# Side-chain swaps in a minibinder against a bS18 acetyltransferase

The target was the [ribosomal protein bS18]-alanine N-acetyltransferase of Alphaproteobacteria.

Target sequence: MPHNLNDPSPDWLARLHARAFRGQRPWSADEFRNLLDSPHVFLSAHPHGFALGRVIADEAELLTLAVDPELRRQGTGRACLTGFCDTARARAATTAFLEVAADNAAAIALYKTAGFALTAIRRAYYKRQNAPDVDALVMTLSLAQPAQTLRPR

Starting binder: MDKEEAREFLEAGKFFLEEMVIYTGGINEEHEEFAEQLKKAEEELEGLSEEEILKQIFEILKGQLRAAKDMSLEFQELIIGATDEVYAILQAM

Backbone model:
Amino acid sequence: MPHNLNDPSPDWLARLHARAFRGQRPWSADEFRNLLDSPHVFLSAHPHGFALGRVIADEAELLTLAVDPELRRQGTGRACLTGFCDTARARAATTAFLEVAADNAAAIALYKTAGFALTAIRRAYYKRQNAPDVDALVMTLSLAQPAQTLRPR
Amino acid sequence: MDKEEAREFLEAGKFFLEEMVIYTGGINEEHEEFAEQLKKAEEELEGLSEEEILKQIFEILKGQLRAAKDMSLEFQELIIGATDEVYAILQAM
Repeated sequence: MPHNLNDPSPDWLARLHARAFRGQRPWSADEFRNLLDSPHVFLSAHPHGFALGRVIADEAELLTLAVDPELRRQGTGRACLTGFCDTARARAATTAFLEVAADNAAAIALYKTAGFALTAIRRAYYKRQNAPDVDALVMTLSLAQPAQTLRPR
Repeated sequence: MDKEEAREFLEAGKFFLEEMVIYTGGINEEHEEFAEQLKKAEEELEGLSEEEILKQIFEILKGQLRAAKDMSLEFQELIIGATDEVYAILQAM
């Protein structure tokens, strides 16, 4: 059945992304449209947040995760991330990874709580106007374990 | 995949690496990892079975895609297609 309320438009995704990433270049609606045209790309959408993922072979990448800044700390980010991981597992991914700016403490904390661990650093990856460049942290998570506590055992 | 095909793949990989480094304006950690994968595969090739070769090519393709993150989506989709094809062959074995 075609869905009406569970298929957010590229315009909606771009507007939410722009709100969530103030002070950085927002992704355009065209960029979201192009990504969503790929059969490898999927969306975990919630009323005030979304995660955009891509599974290629056995690896899942979290391309971006955006949450309405007025609704942070209400579990929306965790719900989006859980939906990403669940969909990635359903598509047979065994590993998830992401890149995050080293100065994005809130996102890093969310990912660590979900079990992502630092595995690499891309130095000076993000360019900033009138500020030092920022490293990108590469974080990974094994998806081989089904839904359990988010802390490693 | 036979060894002749693997050698051709590894040589093509070297050209792709050069292209990625030029586009980025310098070598980065993902480029270095991809280069090391190519070198290791070239050194080990004569001692690998066809299945072992294919498994190594699969890992190289995943490393190549990570190294290609700054390239156009069109460039990346070429690598994605090859990765899916090799993965499907491995799953059938």

Binding was never measured, and every structure and effect described here came from a structure prediction model.

## G63L

G63L, in the binder's third helix, brought a predicted gain and became the template for the next mutant. Neither side chain touched the target steadily. Elsewhere, binder R66 settled against target F97, while binder K62 lost its salt bridge to target E59. Leucine favors helices more than glycine does, so the benefit may have come from a steadier helix.

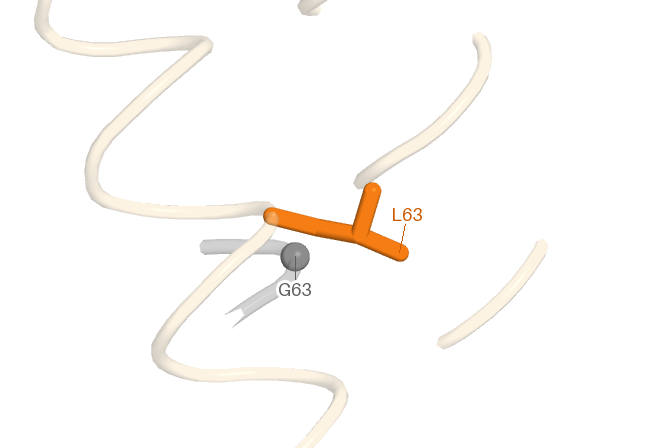
G63L, with no target residue near enough to draw; close-ups show the old side chain in gray, the new in orange and target residues in blue. These views use one predicted model apiece and draw its polar contacts as dashes; the description keeps to bonds found in a majority of the models.

## Q76Y and Y87F

Predicted binding was weaker with Q76Y and Y87F, both in the fourth helix, and the template was kept. Binder Q76 had grazed target R54, and Y87 had rested on target A57 and D58. The mutant could not be placed reliably, leaving it unclear whether the added bulk at 76 or the missing hydroxyl at 87 mattered.

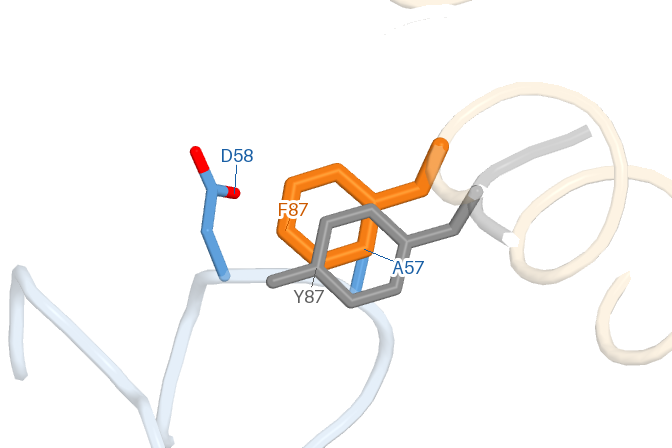
Y87F beside target A57 and D58.

## D84M

Predicted affinity rose with D84M, which entered the template. On the fourth helix, aspartate had hydrogen-bonded to target H40, whereas methionine lay against target I56 and A57. Covering these nonpolar residues with a flexible, hydrophobic side chain was probably worth more than the hydrogen bond. Binder D70 also gained packing on target Y125, and Y87 lost touch with target D58.

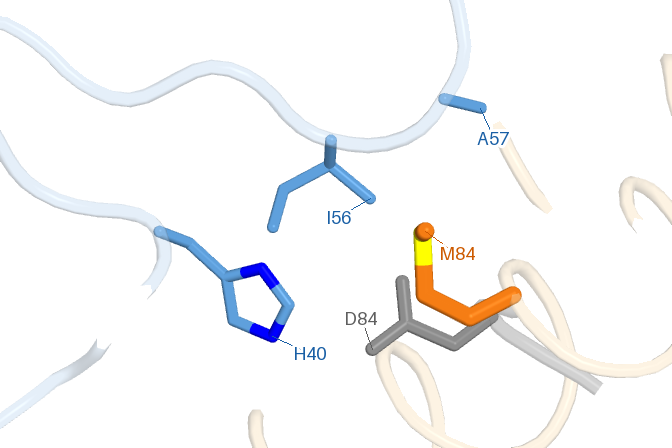
D84M with target H40, I56 and A57.

## Q76S and Y87L

Together, Q76S and Y87L caused a large predicted loss and were dropped. In the template, binder Q76 hydrogen-bonded to target R54 and Y87 lay on target A57. Serine has less reach and leucine lacks a flat ring, so either contact could have suffered, but the model found no dependable arrangement to examine.

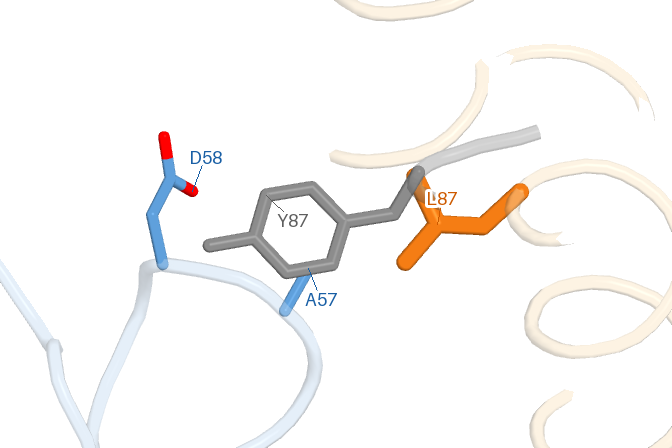
Y87L near target A57 and D58, with the mutant overlaid on the template's pose.

## D70S

D70S left predicted affinity essentially unchanged and was not adopted. From the loop between the third and fourth helices, aspartate had packed against target Y125 and hydrogen-bonded to it. Serine made no lasting contact, although binder E33 gained a salt bridge to target R122. The loop contact was apparently dispensable, or was compensated for.

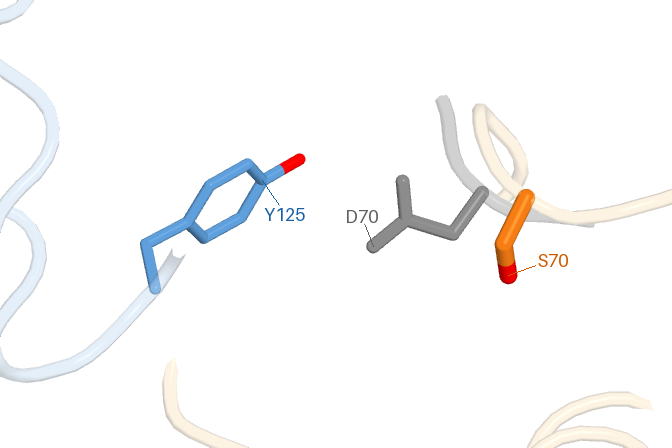
D70S next to target Y125.

## I80L

Predicted affinity fell sharply with I80L, so isoleucine stayed. It had reached from the fourth helix to target H40 and I56, and with leucine the complex could not be modelled with confidence. The two residues are isomers, but leucine branches one carbon farther from the backbone, which suggested that this site was sensitive to shape.

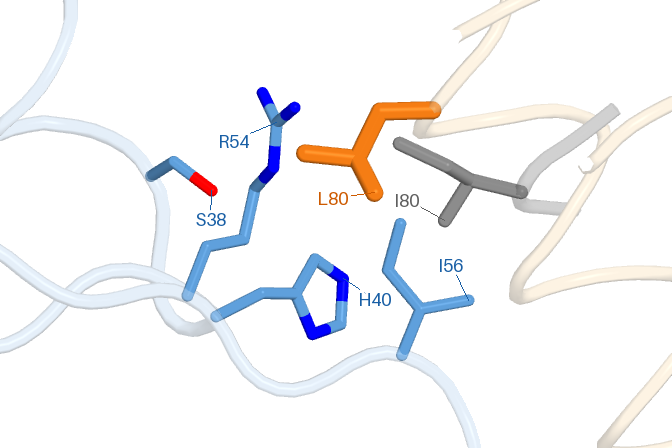
I80L among target S38, H40, R54 and I56.

## D70N and Y87T

The mutant carrying D70N and Y87T showed far weaker predicted binding and was discarded. Binder D70 had engaged target Y125, and Y87 had covered target A57, but the new residues could not be located reliably. Since serine had been tolerated at 70, losing the ring at 87 was the likelier cause, though neither swap was tested alone.

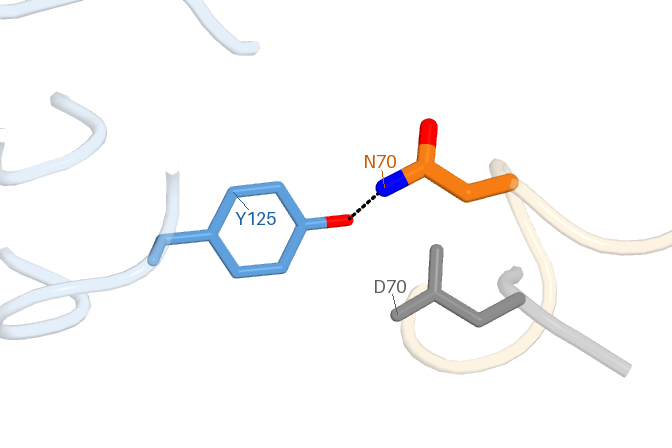
D70N beside target Y125.

## Q76F and T83V

Q76F with T83V gave a predicted gain, and both joined the template. At binder position 76, a hydrogen bond to target R54 gave way to packing, plausibly because an aromatic ring lies well against arginine. Threonine at 83 had packed on target I56, while valine only brushed I56 and A57.

Binder Y87 also regained target D58, binder K69 lost packing on target E99, and binder E30 no longer sat close to the like charge of E99. The credit could not be divided between the swaps.

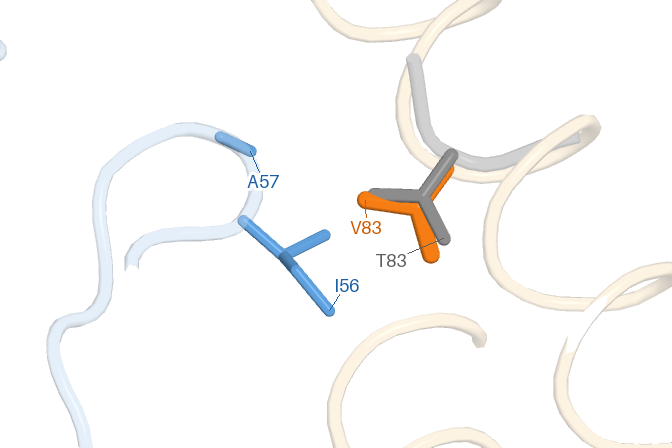
T83V with target I56 and A57.

## Q91N

Q91N made no appreciable difference to predicted binding, and the template stood. Near the end of the fourth helix, neither amide kept contact with the target, so shortening the side chain had little to disturb.

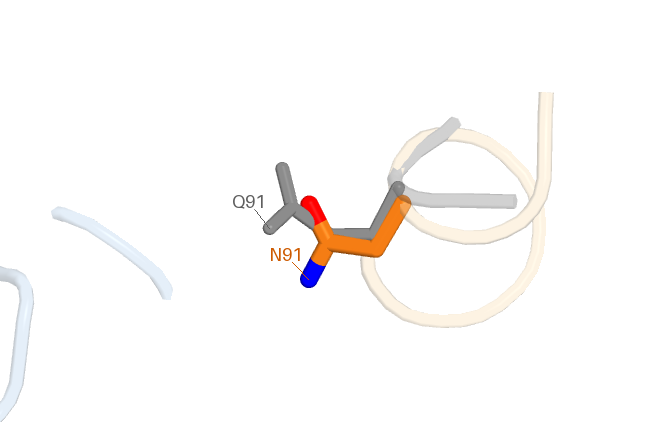
Q91N, with no target residue close enough to show.

## E43S and L45I

Predicted affinity held level with E43S and L45I, which were not retained. Both positions, in the binder's second helix, lacked steady target contacts before and after. Binder K69 stopped packing on target E61, with no evident net cost.

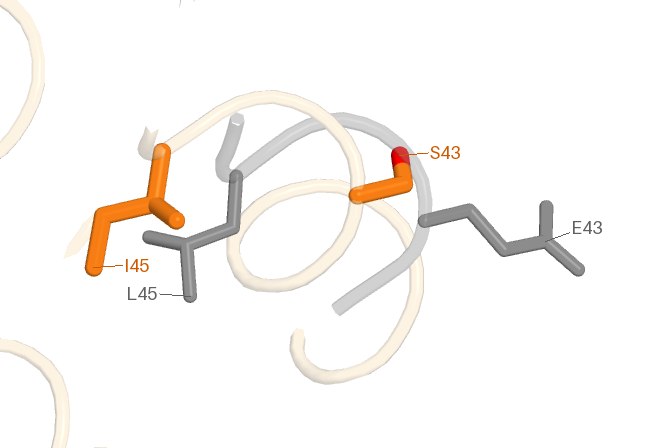
E43S and L45I, with no target residue in drawing range.

## F76W and Y87V

A large predicted loss followed F76W and Y87V, and the template was unchanged. Binder F76 had lain on target R54, and Y87 on target A57 and D58. No trustworthy pose emerged. Tryptophan may have been too bulky, valine too short, or both.

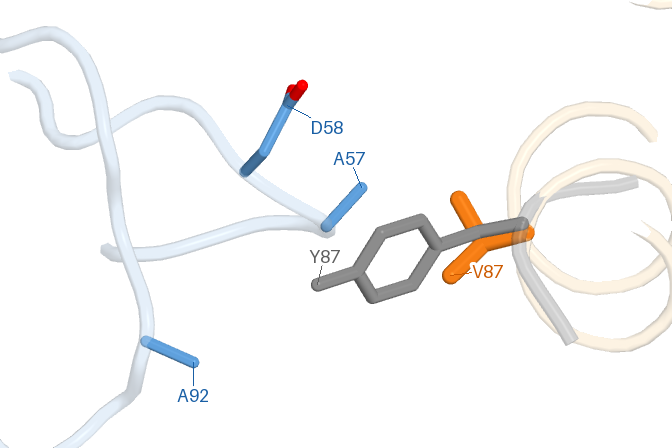
Y87V near target A57, D58 and A92, with the mutant superimposed on the template's pose.

## H31T and E32L

With H31T and E32L, predicted binding stayed about the same, and neither was carried forward. These second-helix positions made no persistent contact with the target in either form, consistent with their tolerance of quite different chemistry.

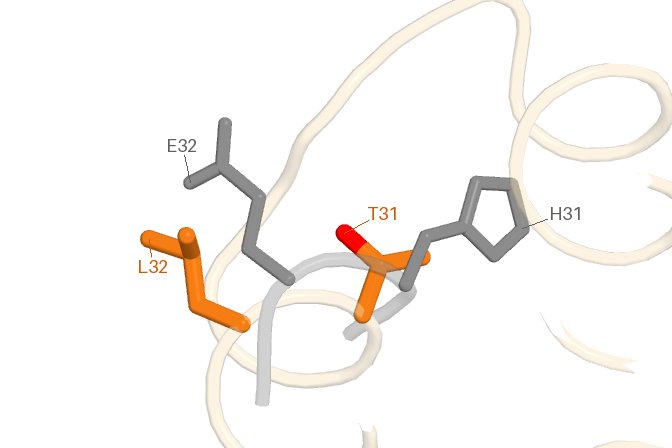
H31T and E32L, with no target residue near enough to appear.

## R66I

R66I weakened predicted binding and was set aside. From the third helix, arginine had formed a salt bridge with target E59 and packed on target F97. Isoleucine merely skimmed target F97, E99 and R122. Binder K62 took up a bridge to E59, but this did not make up the loss. The site seemed to suit arginine's combination of a long packing surface and a positive tip.

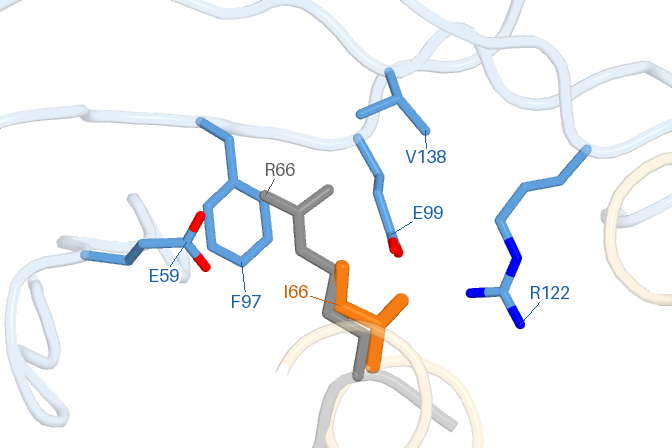
R66I with target E59, F97, E99, R122 and V138.

## F76Q and Y87R

Predicted affinity fell with F76Q and Y87R, so the template kept both rings. Glutamine restored the hydrogen bond to target R54 in place of packing. Arginine at 87 still lay on target A57, but lost tyrosine's contact with target D58 and formed no salt bridge there despite its opposite charge.

Binder L73 gained packing on target N34 and L35, while binder F58 and K69 lost theirs on target D58 and E61, respectively. Reduced aromatic packing was a plausible cause, though the swaps were not separated.

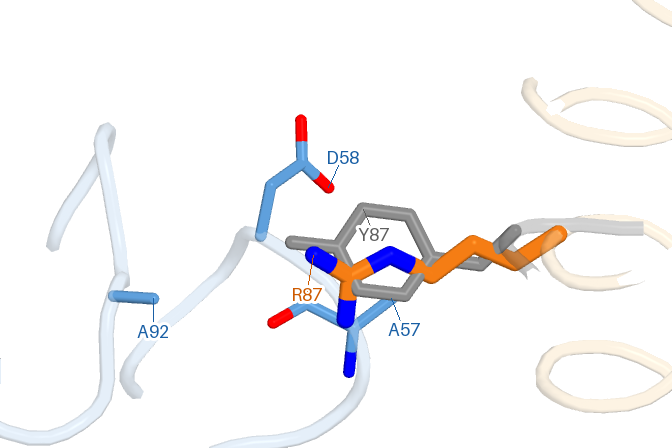
Y87R beside target A57, D58 and A92.

## D70E and V83A

D70E with V83A produced neither a clear predicted gain nor a loss and was not kept. Binder D70 had a salt bridge to target R122 and a hydrogen bond to target Y125, whereas glutamate packed on target Y125 and Y126. Alanine at 83 packed on target I56, which valine had only grazed.

The binder also shifted. Its F58 moved from target D58 to I56, and its R66 gained packing on target R122 and a backbone hydrogen bond with Y125. Salt bridges from binder E30 to target R122 and binder K62 to target D58 disappeared. These exchanges apparently balanced out.

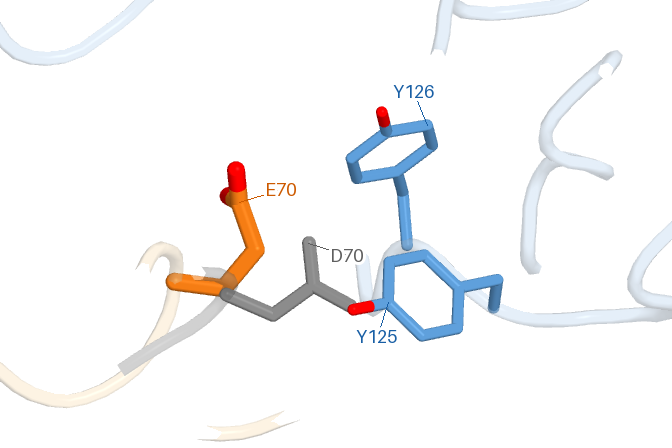
D70E with target Y125 and Y126, the old binder overlaid on the new pose.

## E8K and I80V

Predicted binding was stronger with E8K and I80V, and this mutant became the template. Position 8, in the first helix, had no steady target contact with either charge. Valine at 80 kept the packing on target I56 but gave up target H40, and binder K69 lost packing on target E61.

The contacts alone did not explain the gain, and neither swap was isolated. Valine does share isoleucine's branching next to the backbone, which may be why it was accommodated where leucine was not.

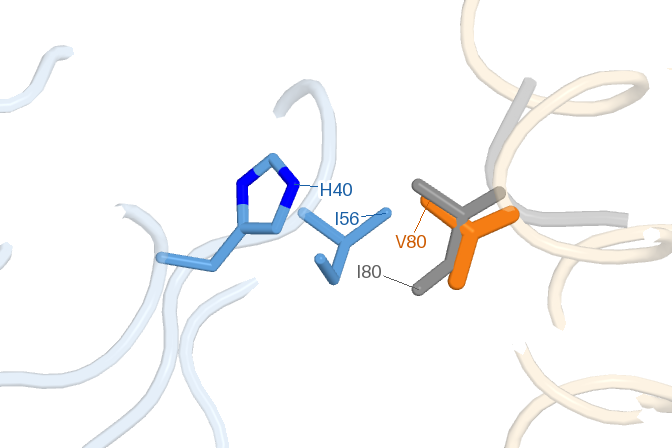
I80V with target H40 and I56.

## L45I

On its own, L45I gave a predicted loss and was rejected, although it had been neutral alongside E43S in an earlier template. Neither side chain at this second-helix position held a target contact, and binder K69 even regained packing on target E61. The interface offered no explanation, but isoleucine may have fitted the binder's own fold less well.

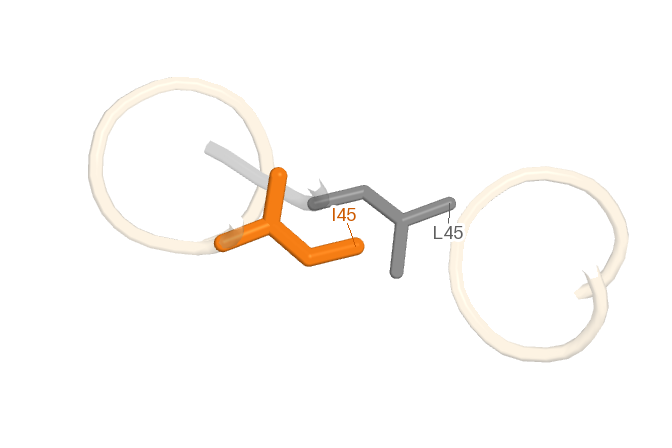
L45I, with no target residue close enough to draw.

## The final design and the target's preferences

The best design carried E8K, G63L, Q76F, I80V, T83V and D84M. Its predicted binding was far stronger than that of the starting binder, and its interface was modelled with confidence.

Final binder: MDKEEARKFLEAGKFFLEEMVIYTGGINEEHEEFAEQLKKAEEELEGLSEEEILKQIFEILKLQLRAAKDMSLEFFELIVGAVMEVYAILQAM

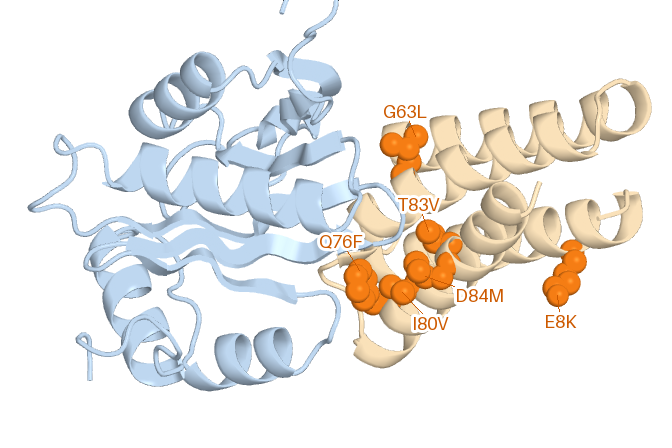
The whole final complex, with the target in pale blue, the binder in pale orange and side chains that differ from the start as orange spheres.

The predictions favored hydrophobic cover for target I56 and A57, supplied by binder F58, L65, V80, M84 and Y87. Methionine was preferred to aspartate at 84, and valine or isoleucine suited 80. Binder F76 on target R54 and Y87 on target A57 and D58 added aromatic packing.

Around this patch, the modelled interface paired opposite charges. Binder K62, R66 and K69 met target D58, E59, E61 and E99, while binder E29 and E30 met target R123 and R122. Of these binder residues only R66 was swapped, and its long, positive side chain, which also lay on target F97, was preferred. Binder D70 hydrogen-bonded to target Y125 but appeared replaceable.

Away from the interface, the predictions favored leucine over glycine at 63 and, in the final design, over isoleucine at 45. At the interface, they argued against leucine at 80, isoleucine at 66 and replacing Y87: every mutant lacking that tyrosine had weaker predicted binding, although each also carried a second swap.